Side-chain substitutions in a minibinder against BolA-like protein 3

The starting design was a 77-residue minibinder that sat against BolA-like protein 3, from Sauria, by pairing its first strand with a target strand and laying its second helix across a helical surface.

Target sequence: GPGRDPEAAAGLVLRCGPWRSFTSRTDGEARVTRVLREKFPRASAIRVVDISGGCGAMYEVHVESEEFREKRMVQQHQMVNQALREEIKNMHGLRIFTSTPKP

Starting binder: QNWHIELSAGPAALIRLINRMISIVENKDLSQEELQDKKDYVQAMRDYAEAVSPELARKVAPALDRMLAATEKKMAQ

Predicted structure:
């Protein structure tokens, strides 16, 4: 099938340190996760990934919450944006994914 | 399906995103609801840039103003 990168399928991707991308959360990931938990206490899922190889510069955040139901996508993203107002000051980029739980 | 947006603290990357949205507004036949979404994204990106720094907010403001103007022009048609 088209569209797959064979190198990605062949092994681990190394980032900012060989074994950190293989292991669990960094301190930055844990901190951002904690803030999201506080701001979205009813979220069914929260995941934060340092996509800058553990350097804390770029984060991908996933928030799944019933609070997003009936809201337009931009409103969902802005809720996450606002929740992370202080943390954004120390980031060089933010990738935001939002979803609602399945019934 | 998960939907996402990628927001960069770098002015050039953020301006490139804004310019892509302007191109969509100008070149695609968007509904009034879709145009309202684009207008709301102008404000969301303005808020994001201000959270990053006053300097980023100032640097991207002209592009955001152009996006707002293009969107409002289409909404009036």
């Amino acid at each position: 099938g088209p569209g797959r990168d064979p190198e990605a399928a062949a092994g681990l991707v190394l980032r900012c340190g060989p074994w950190r991308s293989f292991t669990s959360r960094t301190d930055g990931e844990a901190r951002v996760t904690r803030v999201l938990r506080e701001k979205f206490p009813r979220a069914s899922a929260i995941r934060v990934v340092d996509i800058s190889g553990g350097c804390g510069a770029m984060y991908e955040v996933h928030v799944e919450s019933e609070e997003f139901r009936e809201k337009r996508m931009v409103q969902q993203h802005q809720m996450v944006n606002q929740a992370l107002r202080e943390e954004i000051k120390n980031m060089h980029g933010l990738r935001i994914f939002t979803s609602t739980p399945k019934p | 399906q998960n939907w996402h947006i990628e927001l960069s603290a770098g002015p050039a990357a953020l301006i490139r995103l804004i310019n892509r949205m302007i191109s969509i507004v100008e070149n695609k036949d968007l509904s009034q609801e879709e145009l309202q979404d684009k207008k709301d994204y102008v404000q969301a990106m303005r808020d994001y840039a201000e959270a990053v720094s006053p300097e980023l907010a100032r640097k991207v403001a002209p592009a955001l103003d152009r996006m707002l103007a293009a969107t409002e022009k289409k909404m009036a048609q």

Binder Ile5, Leu7 and Ala9 made backbone hydrogen bonds with target Ile96, Leu94 and His92. On the binder's helix, Asp37 and Asp40 formed salt bridges with target Arg72, Tyr41 met target Val74 and His77, and Tyr48 lay against target Asn81 and Ile88. All structures and binding outcomes here were computational estimates, and none was measured. Each candidate was built on and compared with the best design so far, called the template.

The first candidate carried Leu7Gln, at the strand residue paired with target Leu94. It was predicted to weaken binding. No reliable pose emerged, so contacts could not explain the loss, although a polar amide may suit this largely hydrophobic neighbourhood poorly.

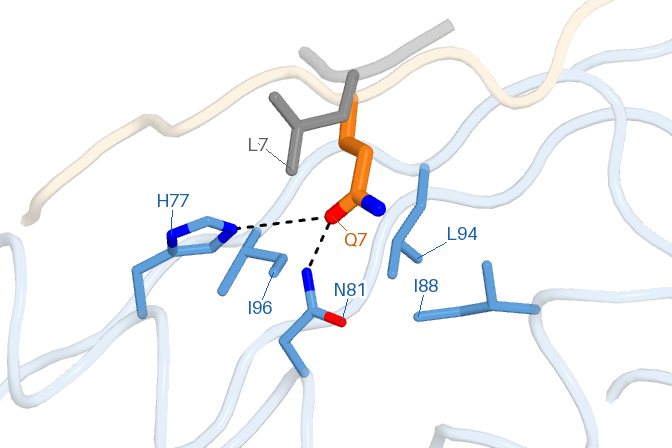
Leu7Gln, with the old side chain in gray, the new one in orange, and target His77, Asn81, Ile88, Leu94 and Ile96 in blue. Each close-up shows one of several predicted models, with close polar atoms joined by dashes; the text goes by what most predictions agree on, which may be fewer bonds.

Trp3Asn replaced a loop residue that rested on target Met73. This candidate was superior by the score and became the template. Asn3 still touched Met73, hydrogen-bonded through its backbone to target His77, and bonded to the backbone of target Thr98. A small polar residue probably fitted better beside the paired strands.

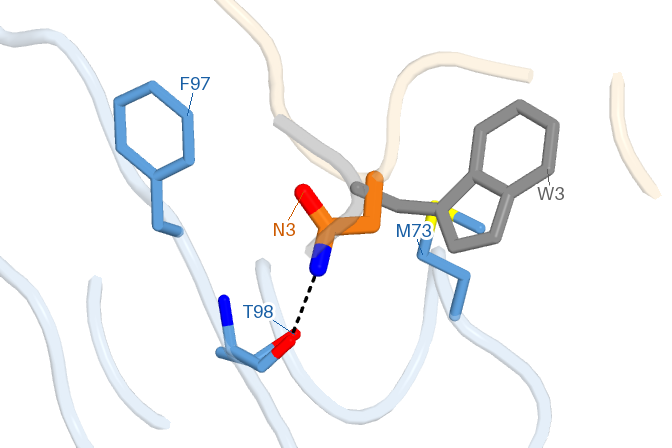
Trp3Asn beside target Met73, Phe97 and Thr98.

With Asn3 in place, Ile5Glu altered a strand residue nestled against target His77 and Ile96. It was predicted to weaken binding greatly. Glu5 kept the backbone pairing but lost the packing on Ile96, and the binder shifted, breaking its salt bridges to target Arg72. The site likely needed a nonpolar side chain.

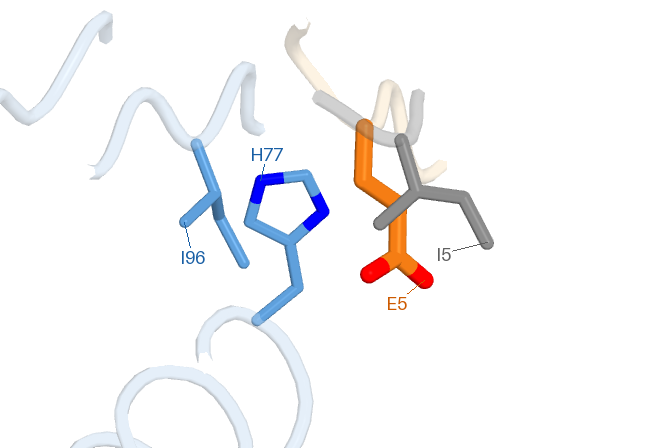
Ile5Glu with target His77 and Ile96.

Tyr41Val changed the helix residue that leaned on target Val74 and hydrogen-bonded to His77. The result was far inferior by the score. The binder moved, leaving Val41 against target Cys55, perhaps because valine had neither the reach nor the hydroxyl for the original site.

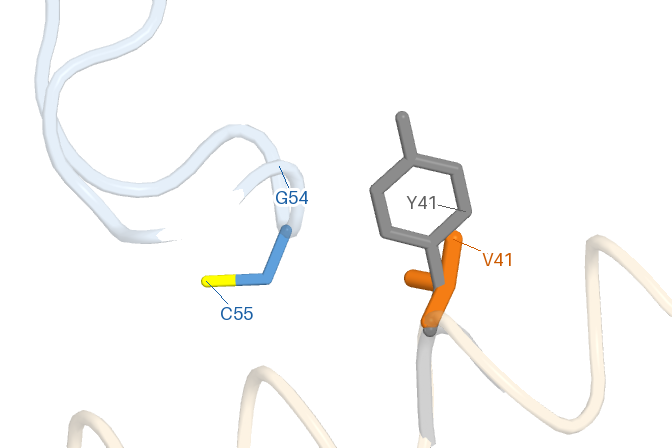
Tyr41Val near target Gly54 and Cys55, with the old binder laid onto the new pose.

Tyr41Phe removed only the hydroxyl from that tyrosine, the partner of target His77. This was predicted to be very harmful. Phe41 lost the hydrogen bond and merely grazed target Val74, suggesting that the hydroxyl also helped seat the ring.

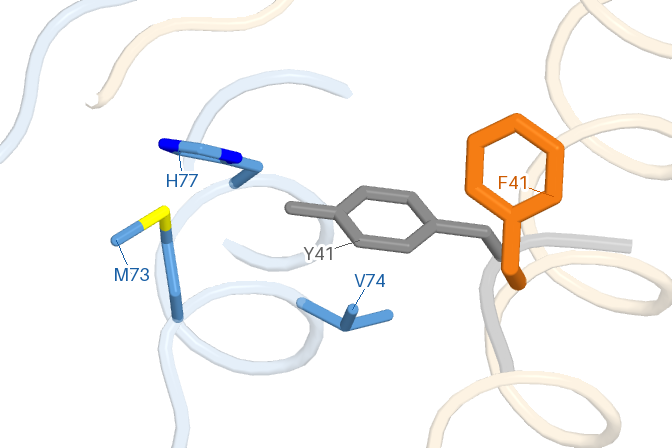
Tyr41Phe with target Met73, Val74 and His77.

Tyr41Ile offered target Val74 and His77 a branched aliphatic group in place of the ring. Predicted binding fell sharply, and the complex could not be modelled with confidence. Hydrophobicity alone was apparently insufficient here.

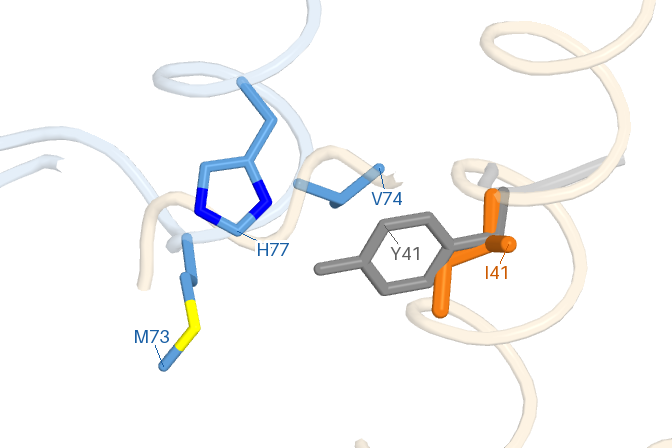
Tyr41Ile laid onto the template's pose, near target Met73, Val74 and His77.

Back on the strand, Ile5Thr kept the beta-branching of the residue touching target His77 and Ile96 while making it smaller and more polar. The candidate was far inferior by the score. Thr5 gained a hydrogen bond to His77 but no longer packed against Ile96, and the binder was displaced. As with glutamate, the missing hydrophobic contact was a likely cause.

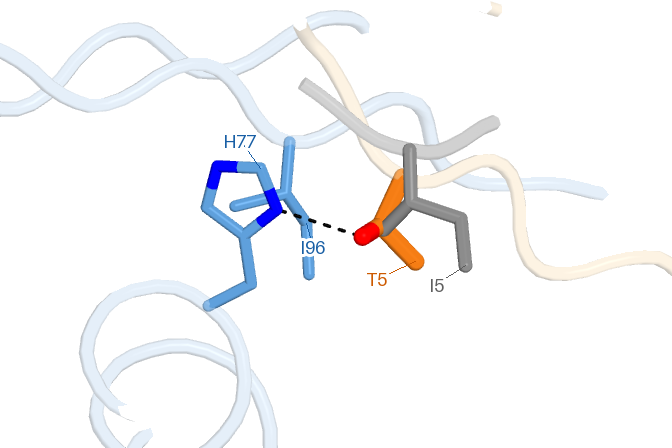
Ile5Thr beside target His77 and Ile96.

Asp47Tyr exchanged a helix residue that hydrogen-bonded to target Gln78. It was predicted to weaken binding substantially. No dependable pose was available to show why, though the large ring may have been hard to accommodate.

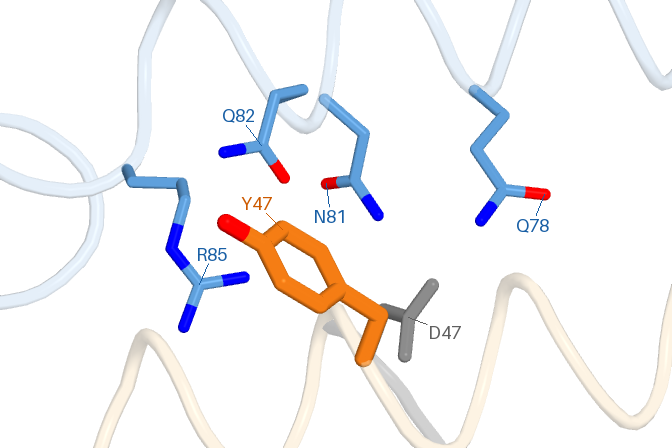
Asp47Tyr laid onto the template's pose, near target Gln78, Asn81, Gln82 and Arg85.

Gln36Phe put a ring at a helix position that only brushed target Arg72. The substitution was predicted to be very harmful. The binder's placement became uncertain, and the slight original contact did not explain so large an effect.

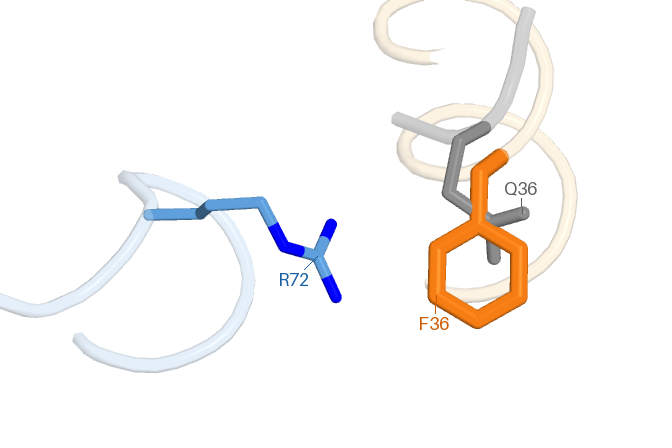
Gln36Phe with target Arg72.

Ala51Lys swapped a methyl group resting on target Ile88 for a long, charged chain. By the score it was far inferior. Lys51 found no lasting partner and the binder shifted. Its length, or repulsion from nearby target Arg85 and Lys89, may have been responsible.

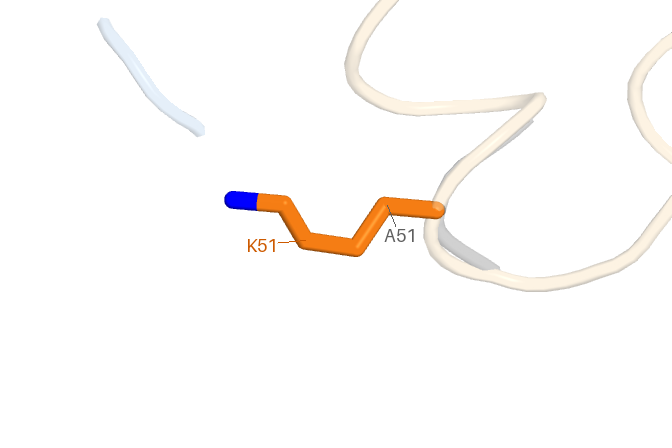
Ala51Lys, with the old binder laid onto the new pose and no target residue close enough to draw.

Asp37Ser removed a helix carboxylate that formed a salt bridge with target Arg72. Binding was predicted to be much weaker. No trustworthy pose resulted, but losing the charge pair was a plausible reason.

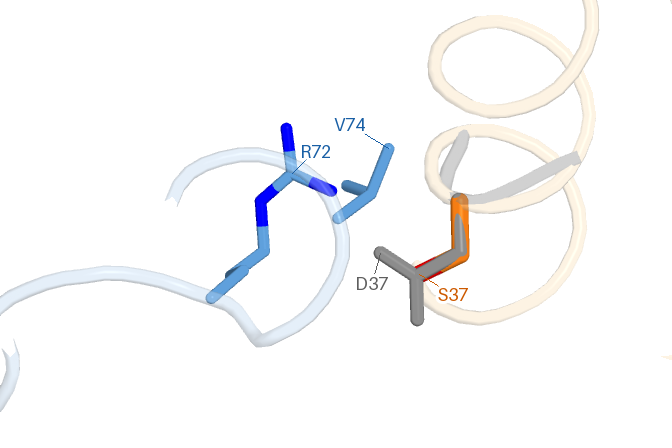
Asp37Ser laid onto the template's pose, near target Arg72 and Val74.

Ala51Leu enlarged the nonpolar side chain facing target Ile88. It was inferior by the score. Leu51 reached target Arg85 as well as Ile88, but the hydrogen bonds from binder Ala44 and Asp47 to target Asn81 and Gln78 disappeared. The extra bulk may have disturbed how the helix sat.

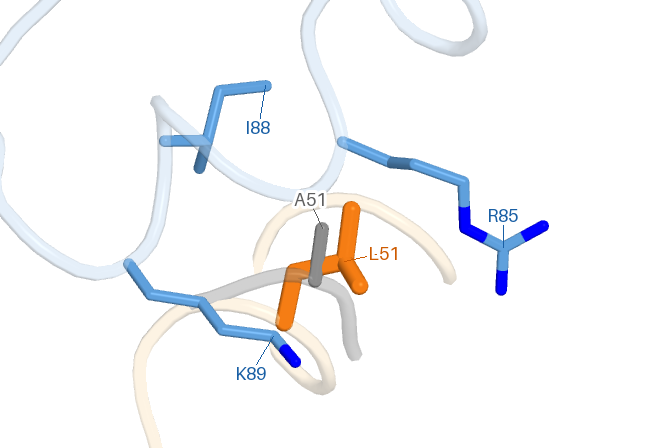
Ala51Leu with target Arg85, Ile88 and Lys89.

Asp37Glu lengthened the acid paired with target Arg72 by one methylene. This was predicted to weaken binding severely, and the pose was unresolved. Together with the serine result, it suggested that the position needed aspartate's particular geometry, since charge alone did not suffice.

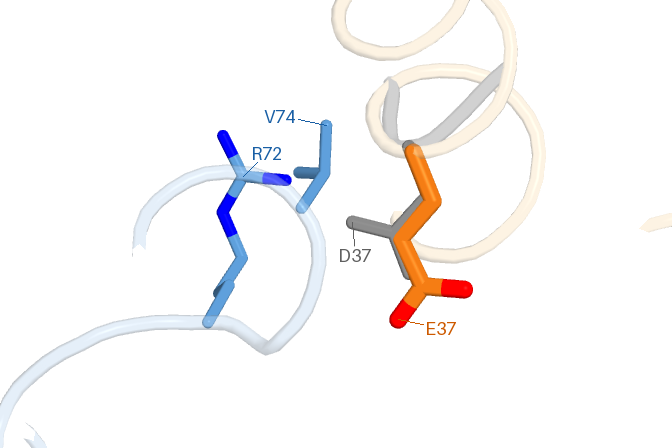
Asp37Glu laid onto the template's pose, near target Arg72 and Val74.

Tyr41Asn placed a short amide where the ring had met target Val74 and His77. The candidate was far inferior by the score and gave no convincing pose. Asparagine can form hydrogen bonds, but presumably lacked tyrosine's reach and packing surface.

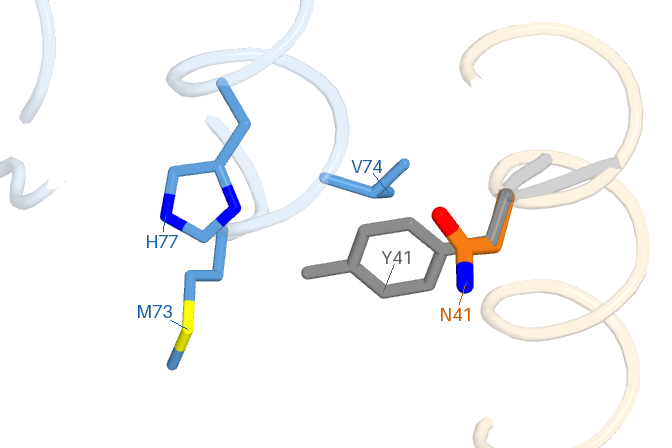
Tyr41Asn laid onto the template's pose, near target Met73, Val74 and His77.

Ala51Phe brought an aromatic ring to the contact with target Ile88. It was predicted to be highly harmful. The binder relocated, with Phe51 against target Leu12 and the salt bridges to target Arg72 gone. The original site probably had too little room.

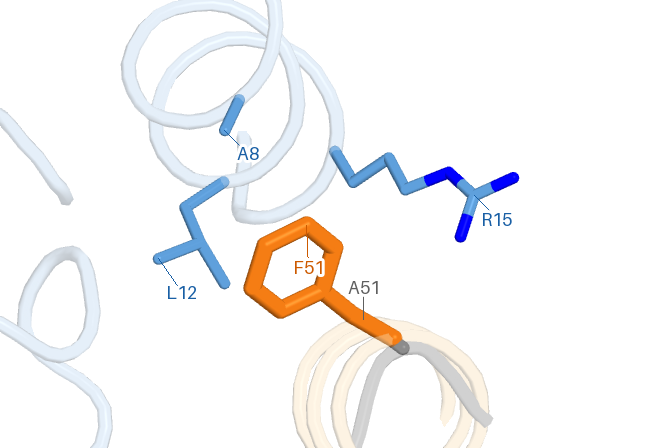
Ala51Phe near target Ala8, Leu12 and Arg15, with the old binder laid onto the new pose.

Ala44Gly took the methyl from a mid-helix residue whose backbone hydrogen-bonded to target Asn81. Predicted binding dropped steeply. In the altered pose, Gly44 only skimmed target Arg15, Cys16 and Cys55. Glycine offers little packing surface and tends to destabilize helices, and either could have mattered.

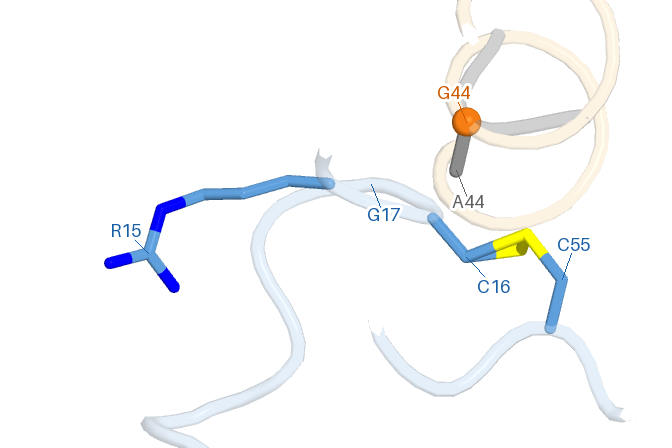
Ala44Gly near target Arg15, Cys16, Gly17 and Cys55, with the old binder laid onto the new pose.

Ala51Gly deleted the methyl that touched target Ile88. It was far inferior by the score. Gly51 made only glancing contact with target Arg85, Ile88 and Lys89. Given the larger replacements, alanine seemed to supply packing and helix stability without crowding.

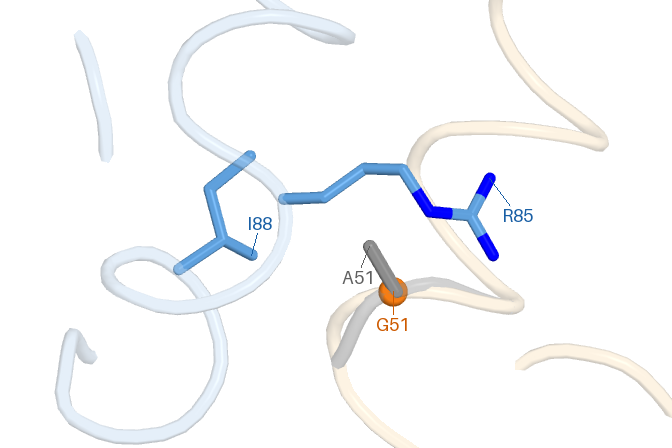
Ala51Gly beside target Arg85 and Ile88.

Ala44Leu put a larger hydrophobic side chain on the residue whose backbone bonded to target Asn81. It was predicted to strengthen binding greatly and became the template. Leu44 packed against target His77 and Gln78, while Gln78 traded its hydrogen bond with binder Asp47 for one with the backbone of binder Asp40. Leucine likely filled space that alanine had left empty.

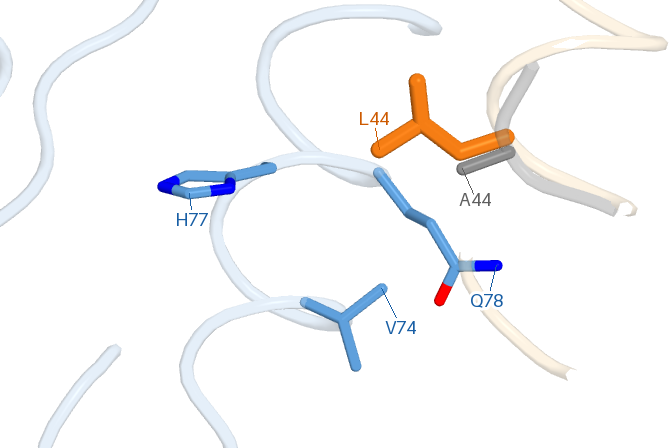
Ala44Leu with target Val74, His77 and Gln78.

His4Ser, made with Asn3 and Leu44 in place, shortened a loop residue lying on target Phe97. It was predicted to be harmless but no help, so the template was unchanged. Ser4 still touched Phe97, suggesting that the imidazole was dispensable, although binder Asp40 lost its bond to target Gln78.

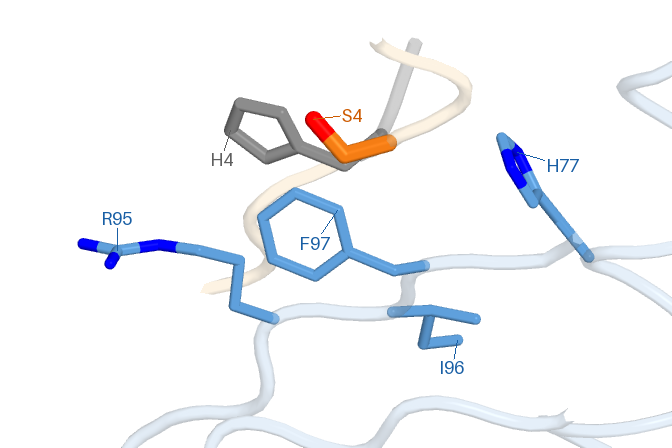
His4Ser with target His77, Arg95, Ile96 and Phe97.

The best design overall was Trp3Asn/Ala44Leu, which was far superior to the start by the score and had a confidently modelled interface. In that model Asn3 retained only its packing on target Met73, so its earlier hydrogen bonds remained a tentative explanation for its benefit.

Final binder: QNNHIELSAGPAALIRLINRMISIVENKDLSQEELQDKKDYVQLMRDYAEAVSPELARKVAPALDRMLAATEKKMAQ

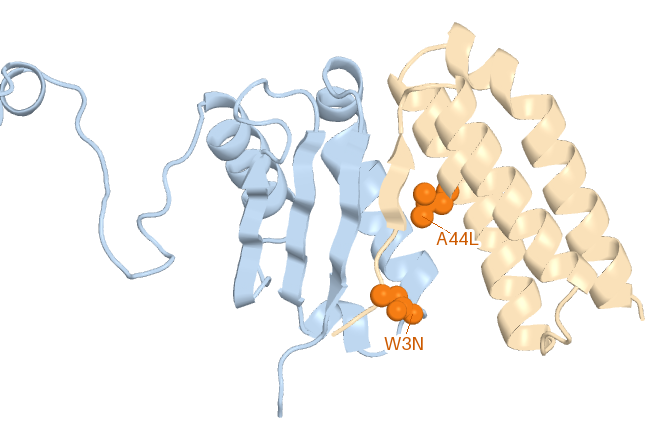
The whole final complex, with the target in pale blue, the binder in pale orange and the Trp3Asn/Ala44Leu side chains as orange spheres.

The predictions favored a binder strand paired with the target backbone from His92 to Ile96, with hydrophobic Ile5 against target His77 and Ile96. In the preceding binder loop, asparagine was preferred to tryptophan at position 3, and position 4 accepted histidine or serine. On the binder helix, they favored a short acid, Asp37, for target Arg72, both the ring and the hydroxyl of Tyr41 for target Val74 and His77, and a sizeable aliphatic residue, Leu44, against target His77 and Gln78.

Size had to be judged site by site, since the same alanine-to-leucine substitution was predicted to be harmful at binder position 51, where a methyl group suited target Ile88 best. The changes to avoid in the binder were polar replacements for Ile5 or Leu7, glycine at 44 or 51, bulk at 51, aromatic rings at 36 or 47, and even conservative substitutions of Asp37 or Tyr41.